Client: This site offers a binder exposed aromatic and aliphatic side chains mixed with charged groups and open backbone. How do we cover the greasy parts without stranding the polar ones? The target is a DUF2442 domain-containing protein from Sphingomonadaceae.

Target sequence: MIVPLDHTICDVRFERRSLCVELGDGRLLCAPLEWFPILNAAKAGQLDGFEIAGDGLSISWPDLGETVSSDFLLARRTGSEKML

Starting minibinder: SEKERAKKIYLRAIDLYKKSKEENSLESAGILIYYAMYLGGGSPSINLAESYVNFFEKNPEKVESFKNAALPFLESYYEEKPEEYYKEFLKAL

In silico complex, binder last:
Amino acid sequence: MIVPLDHTICDVRFERRSLCVELGDGRLLCAPLEWFPILNAAKAGQLDGFEIAGDGLSISWPDLGETVSSDFLLARRTGSEKML
Amino acid sequence: SEKERAKKIYLRAIDLYKKSKEENSLESAGILIYYAMYLGGGSPSINLAESYVNFFEKNPEKVESFKNAALPFLESYYEEKPEEYYKEFLKAL
Repeated sequence: MIVPLDHTICDVRFERRSLCVELGDGRLLCAPLEWFPILNAAKAGQLDGFEIAGDGLSISWPDLGETVSSDFLLARRTGSEKML
Repeated sequence: SEKERAKKIYLRAIDLYKKSKEENSLESAGILIYYAMYLGGGSPSINLAESYVNFFEKNPEKVESFKNAALPFLESYYEEKPEEYYKEFLKAL
């Protein structure tokens, strides 16, 4: 039996000027907000206004016009990944 | 059409870099548009690209630092020279 990788987003946190996203397969991906100028310029209250897409594969901030996908984070990742 | 909308967004990005006195405004605009389009999942999104052009029109002083952050990703990820990103953008439509 093969357990497939799961790129769906289970949790979203902001820590030390980074967007941190937990995937359904347990990986934790953290990216600096500098990668996302709209998020980087936003105030903390605005960052909390995200919605996870129905398919679980992206995060949208409707009031900011920003979208970030798990696939983008996986494609651009630098440094360490963590399994949770 | 989608191509006409995309062309208008690209022209706005070029104007941003011209106003910031960027030497390679076409290339820099391509970097901005291409990077912004892929944030949403590796498939181009005209809406997301427009959001970033709107943002930099309101925050023009930030546009050069974004280019510098985006360029290494695009060169390592997509292999192509930055001046060709506009052409790839149009092909995706």

Consultant: Every structure and binding effect here is computed, a judgment drawn from a predicted interface rather than a measurement. Each mutant is built on the incumbent, the best design so far, and its substitutions carry forward only if it improves on that design.

Client: Take binder tyrosine 52 to leucine with tyrosine 77 to phenylalanine. Tyr52 lies against target Pro37, Ile38 and Glu66, hydrogen bonding to the last; Tyr77 touches target Ala75. Tighter, looser or the same?

Consultant: Much looser, by prediction. No reliable binding geometry emerges. Leucine lacks both ring and hydroxyl, a plausible cause, but the two substitutions can't be separated.

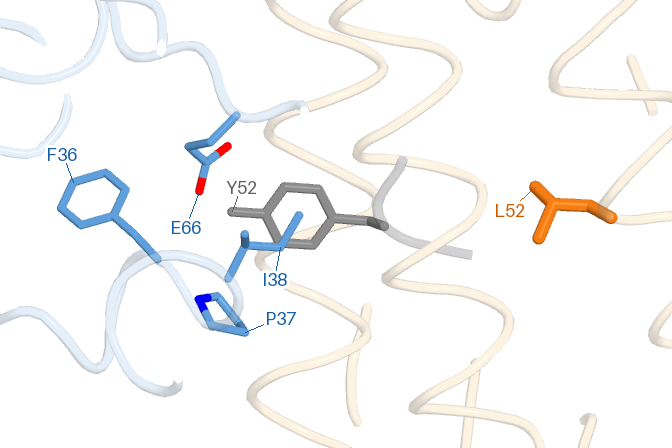
Tyrosine 52 to leucine, overlaid on the earlier pose near target Pro37, Ile38 and Glu66, with the old side chain gray, the new orange and the target blue. Here and below, any dashes link polar atoms that lie close in one sampled model; some don't hold up in repeat predictions, and the text doesn't count them.

Client: Does tyrosine 52 to lysine alone, at that same contact, weaken the interaction?

Consultant: Yes, severely in the model, again leaving no dependable pose. Lysine could pair with target Glu66, but a flexible, charged chain probably covers Pro37 and Ile38 poorly.

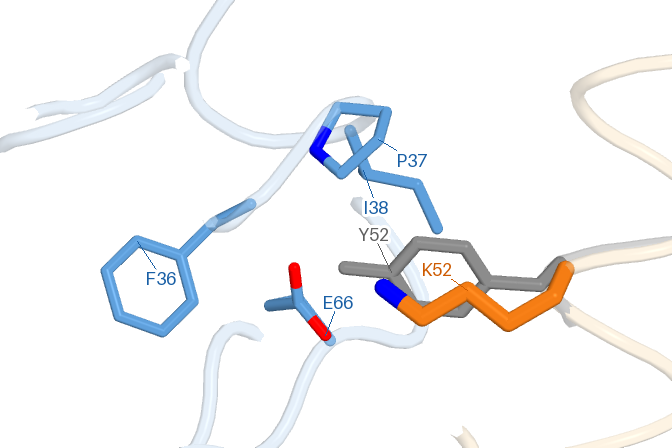
Tyrosine 52 to lysine, overlaid on the earlier pose near target Pro37, Ile38 and Glu66.

Client: Binder Leu48 rests on target Glu66 and Thr67, and Phe73 on target Phe72 and Arg76. What's the verdict on leucine 48 to methionine with phenylalanine 73 to leucine?

Consultant: Indifferent: no real predicted change. Met48 keeps the same partners, Leu73 shifts to target Trp35, and two hydrogen bonds to Arg76 disappear. The contacts don't explain why that costs so little.

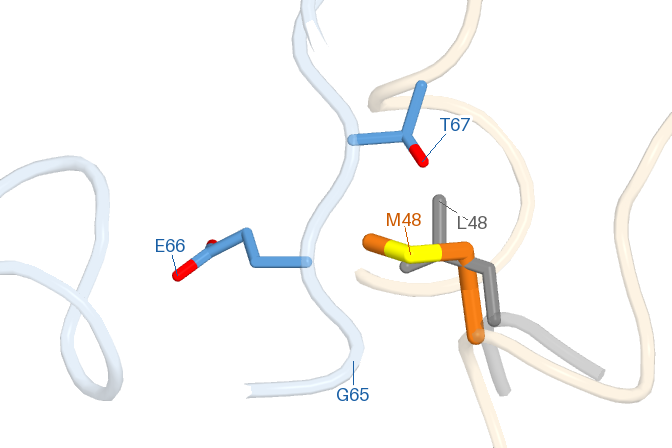
Leucine 48 to methionine, beside target Gly65, Glu66 and Thr67.

Client: Would tyrosine 52 to phenylalanine with phenylalanine 66 to leucine tighten or loosen the grip? Both original binder rings touch target Pro37.

Consultant: Loosen it drastically, the prediction says, with no trustworthy pose. Losing the hydroxyl that bonds to target Glu66 could be responsible, as could losing a ring against the proline.

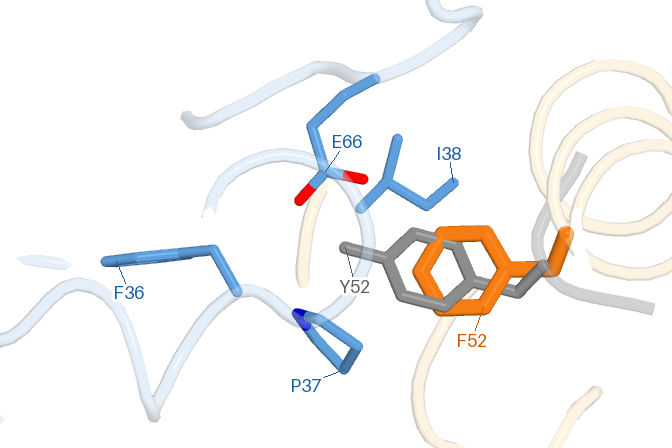
Tyrosine 52 to phenylalanine, near target Phe36, Pro37, Ile38 and Glu66.

Client: Binder Tyr35 contacts target Phe72 and Arg76, hydrogen bonding to that arginine and to the backbone of target Trp35. Your verdict on tyrosine 35 to tryptophan?

Consultant: The same predicted binding. The indole lies against target Trp35 and Phe72, perhaps compensating for the loss of both bonds and another from binder Ala69 to Arg76.

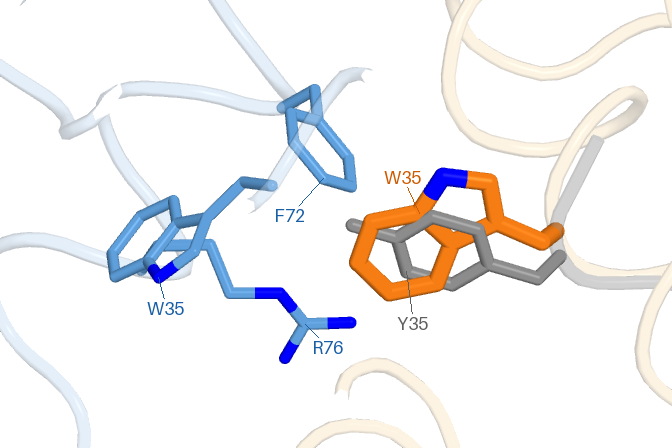
Tyrosine 35 to tryptophan, beside target Trp35, Phe72 and Arg76.

Client: Binder Phe56 touches target Pro37, and Tyr77 target Ala75. Does phenylalanine 56 to tryptophan with tyrosine 77 to glutamate weaken the interaction?

Consultant: Yes, greatly in the prediction, and no convincing pose remains. Tryptophan might crowd the proline, or glutamate might put charge against a nonpolar spot.

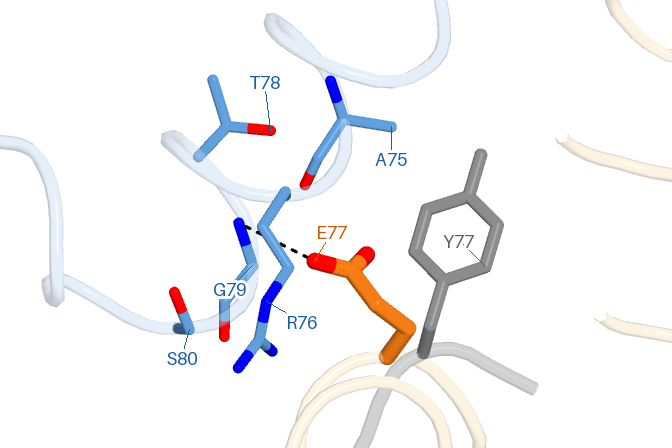
Tyrosine 77 to glutamate, near target Ala75, Arg76 and Gly79.

Client: Ser51, in the binder's third helix, touches target Gly65 and hydrogen bonds to its backbone. What's the verdict on serine 51 to asparagine?

Consultant: Favorable: stronger predicted binding, making this the incumbent. Asparagine keeps both interactions, while binder Leu39 gains contact with target Thr67 and Val68. The longer side chain may let the binder settle better along that strand.

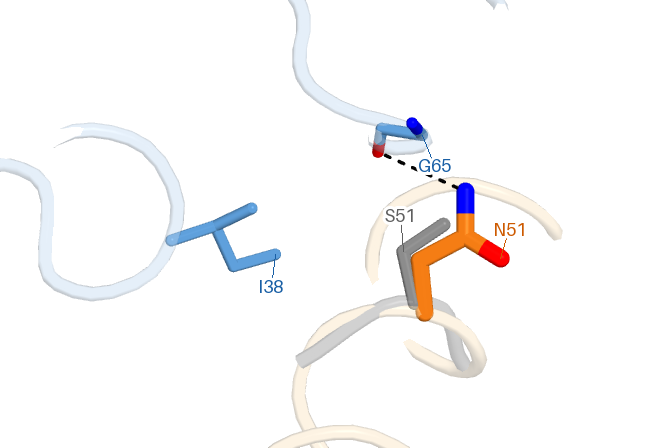
Serine 51 to asparagine, beside target Ile38 and Gly65.

Client: Gly40, in a binder loop, only grazes target Ser58, Thr67 and Ser69. Would glycine 40 to alanine tighten or loosen the grip?

Consultant: Neither, likely, as modelled. The methyl meets Thr67, but binder Leu39 loses Thr67 and Val68, apparently an even trade.

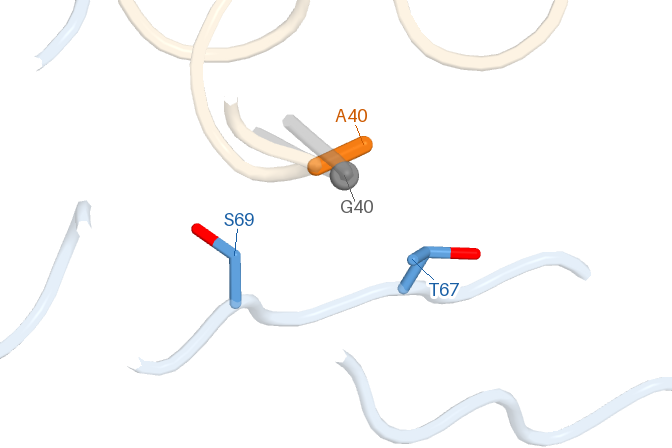
Glycine 40 to alanine, beside target Thr67 and Ser69.

Client: Binder Leu48 now rests on target Glu66, while Glu80 has no lasting target contact. Leucine 48 to glutamine with glutamate 80 to leucine: tighter, looser or the same?

Consultant: The same, by prediction. Gln48 hydrogen bonds to Glu66 and the backbone of target Thr67, taking over binder Leu39's contact with Thr67; Leu80 stays uninvolved. The new bonds may merely replace bonds to water.

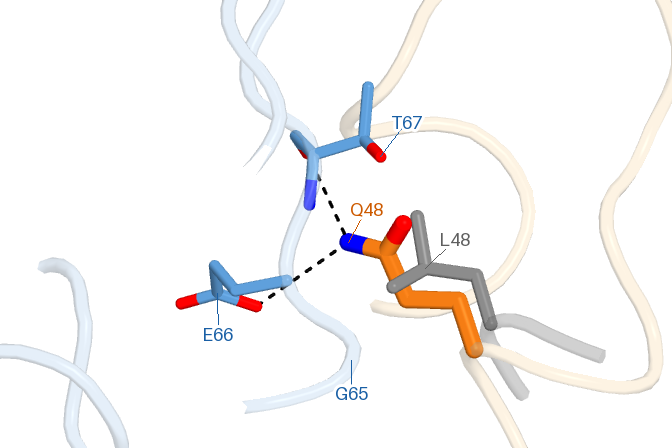
Leucine 48 to glutamine, beside target Gly65, Glu66 and Thr67.

Client: Binder Phe73 covers target Phe72, Ala75 and Arg76, and Tyr77 touches Ala75. Does phenylalanine 73 to leucine with tyrosine 77 to leucine weaken the interaction?

Consultant: Yes, the modelled interaction weakens. Leu73 keeps only Arg76, and Leu77 has no stable partner. Binder Tyr35 loses its Arg76 bond, and Leu39 its Thr67 and Val68 contacts. Leu73 was tolerated earlier, so removing both rings together may be the trouble.

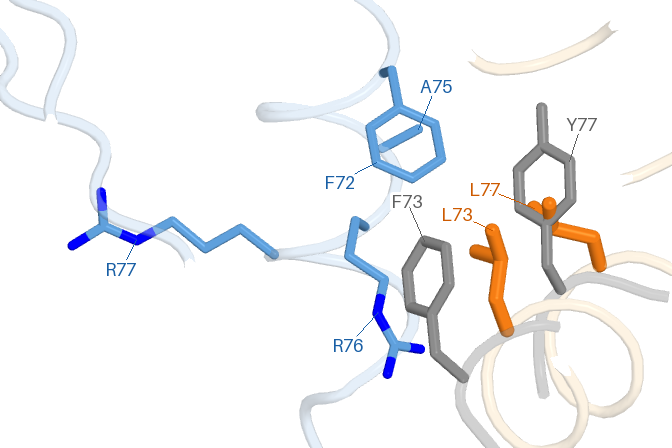
Phenylalanine 73 and tyrosine 77 to leucine, near target Phe72, Ala75 and Arg76.

Client: What's the verdict on glycine 40 to alanine with alanine 69 to isoleucine? Binder Gly40 skims the target strand, and Ala69 touches target Glu34.

Consultant: Favorable: predicted binding strengthens, and both enter the incumbent. Ala40 again displaces Leu39's strand contacts. Ile69 reaches target Trp35 as well as Glu34, and its backbone bonds to Arg76. Since Ala40 alone was neutral, the larger hydrophobe probably supplies the gain, though it may need its partner.

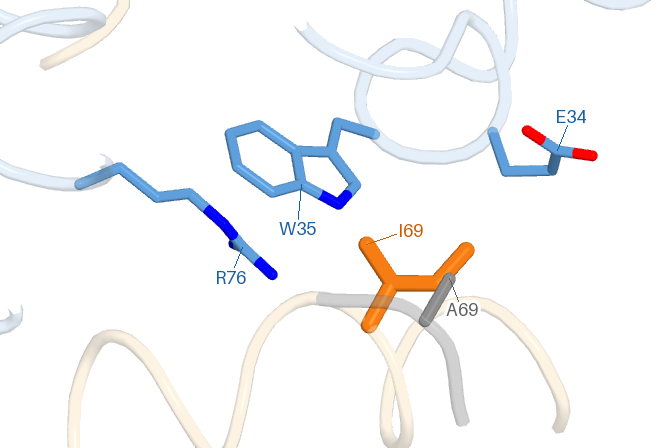
Alanine 69 to isoleucine, beside target Glu34, Trp35 and Arg76.

Client: Binder Phe55 spans target Pro37, Ile38 and Ala41; Tyr77 now just brushes target Met83 and Leu84. Would phenylalanine 55 to methionine with tyrosine 77 to phenylalanine tighten or loosen the grip?

Consultant: Loosen it, in the model. Met55 misses Ala41, although Phe77 meets target Ala75 and binder Tyr38 gains target Phe72. Thinner coverage at 55 is a plausible, unisolated cause.

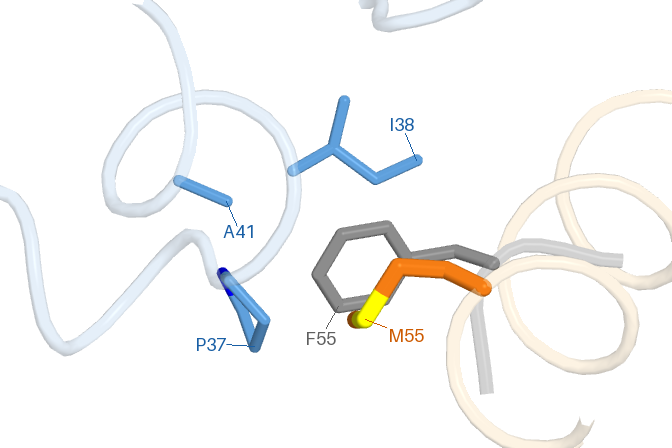
Phenylalanine 55 to methionine, beside target Pro37, Ile38 and Ala41.

Client: Binder Leu39 nestles against target Phe36 and Phe72, its backbone bonding to target Ser69; Tyr78 has no consistent target contact. Your verdict on leucine 39 to tyrosine with tyrosine 78 to phenylalanine?

Consultant: Looser, as predicted binding goes. Tyr39 retains only Phe72, Phe78 stays uninvolved, and binder Ile69 loses its Arg76 bond. The ring seems too bulky to let the backbone pair with Ser69.

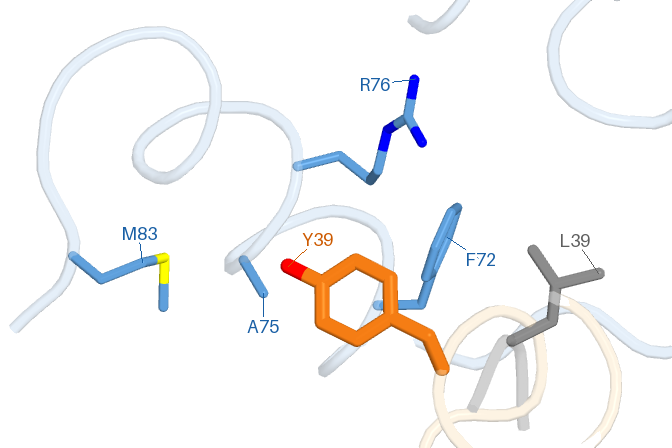
Leucine 39 to tyrosine, with the old binder overlaid on the new pose, near target Phe72, Ala75, Arg76 and Met83.

Client: Binder Tyr38 only grazes target Ser69, Phe72 and Leu84, and Tyr77 skims Met83 and Leu84. Does tyrosine 38 to isoleucine with tyrosine 77 to leucine weaken the interaction?

Consultant: No, the predicted interaction tightens, and this becomes the incumbent. Ile38 sits against Phe72, while Leu77 hardly reaches target Ala75. A compact hydrophobe may suit that ring better, but neither substitution can be credited alone.

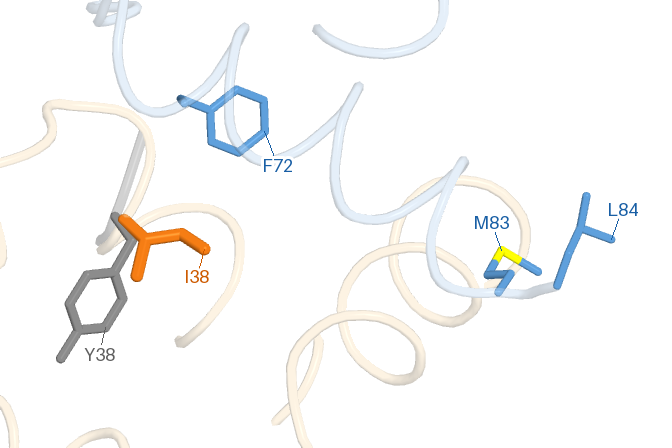
Tyrosine 38 to isoleucine, near target Phe72, Met83 and Leu84.

Client: What's the verdict on leucine 39 to isoleucine with leucine 48 to valine? Binder Leu39 holds target Phe36, Phe72 and Ser69; Leu48 covers target Glu66 and Thr67.

Consultant: Unfavorable: weaker predicted binding. Ile39 keeps everything and adds target Val68, but Val48 scarcely reaches the strand. Valine may be too short, as longer methionine and glutamine were tolerated, though isoleucine could contribute.

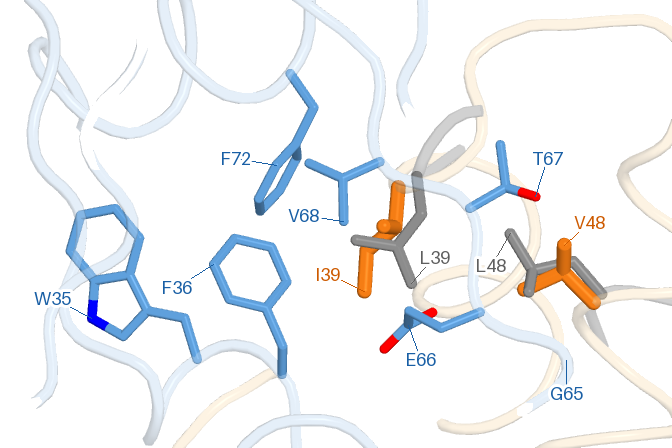
Leucine 39 to isoleucine and leucine 48 to valine, near target Phe36, Glu66, Thr67, Val68 and Phe72.

Client: Would leucine 39 to tyrosine by itself, replacing those same Leu39 contacts, tighten or loosen the grip?

Consultant: Loosen it sharply, by prediction. Tyr39 keeps target Phe72 and a bond to Ser69, but loses Phe36 and the backbone pairing. Binder Ala40, Gly41 and Ile69 also lose their holds on target Thr67, Ser69 and Arg76, respectively, suggesting that the ring pries the interface open.

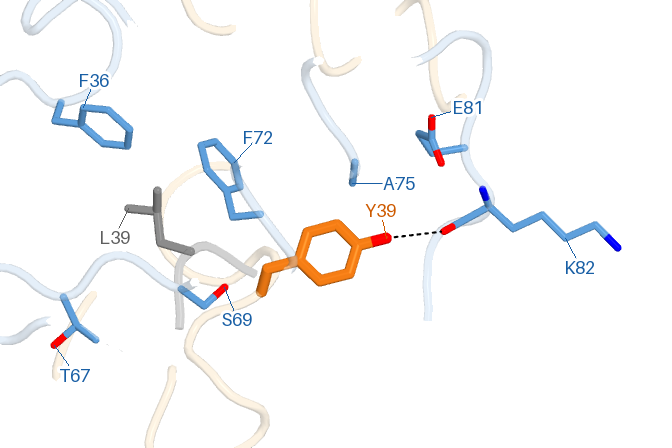
Leucine 39 to tyrosine, near target Phe36, Thr67, Ser69 and Phe72.

Client: Which design comes out best overall?

Consultant: The one carrying Ile38, Ala40, Asn51, Ile69 and Leu77. Its predicted interface is confident and far better than the starting one.

Final sequence: SEKERAKKIYLRAIDLYKKSKEENSLESAGILIYYAMILAGGSPSINLAENYVNFFEKNPEKVESFKNIALPFLESLYEEKPEEYYKEFLKAL

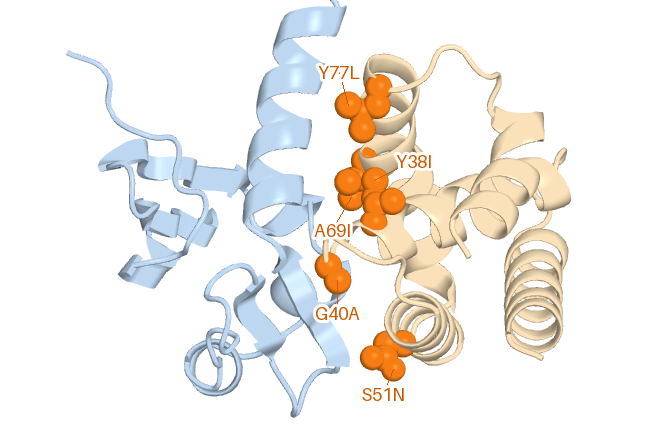
The final complex, with the target pale blue, the binder pale orange and the changed side chains as orange spheres.

Client: So what does this target want?

Consultant: The predictions favor binder aromatics at 52, 55, 56 and 66 around target Pro37, with Tyr52 also bonding to Glu66. They favor Leu39 against target Phe36 and Phe72, with the backbone at 39 and 41 bonding to Ser69. Binder Tyr35, Ile38 and Phe73 complete the cover of Phe72, Ile69 meets target Trp35, and Asn51 bonds to the backbone of target Gly65. Position 48 seems to need reach more than a particular chemistry.

They argue against replacing Tyr52 or putting tyrosine at 39. Less certainly, because those substitutions came in pairs, avoid shortening 48, altering the rings around Pro37 or removing the rings at 73 and 77 together.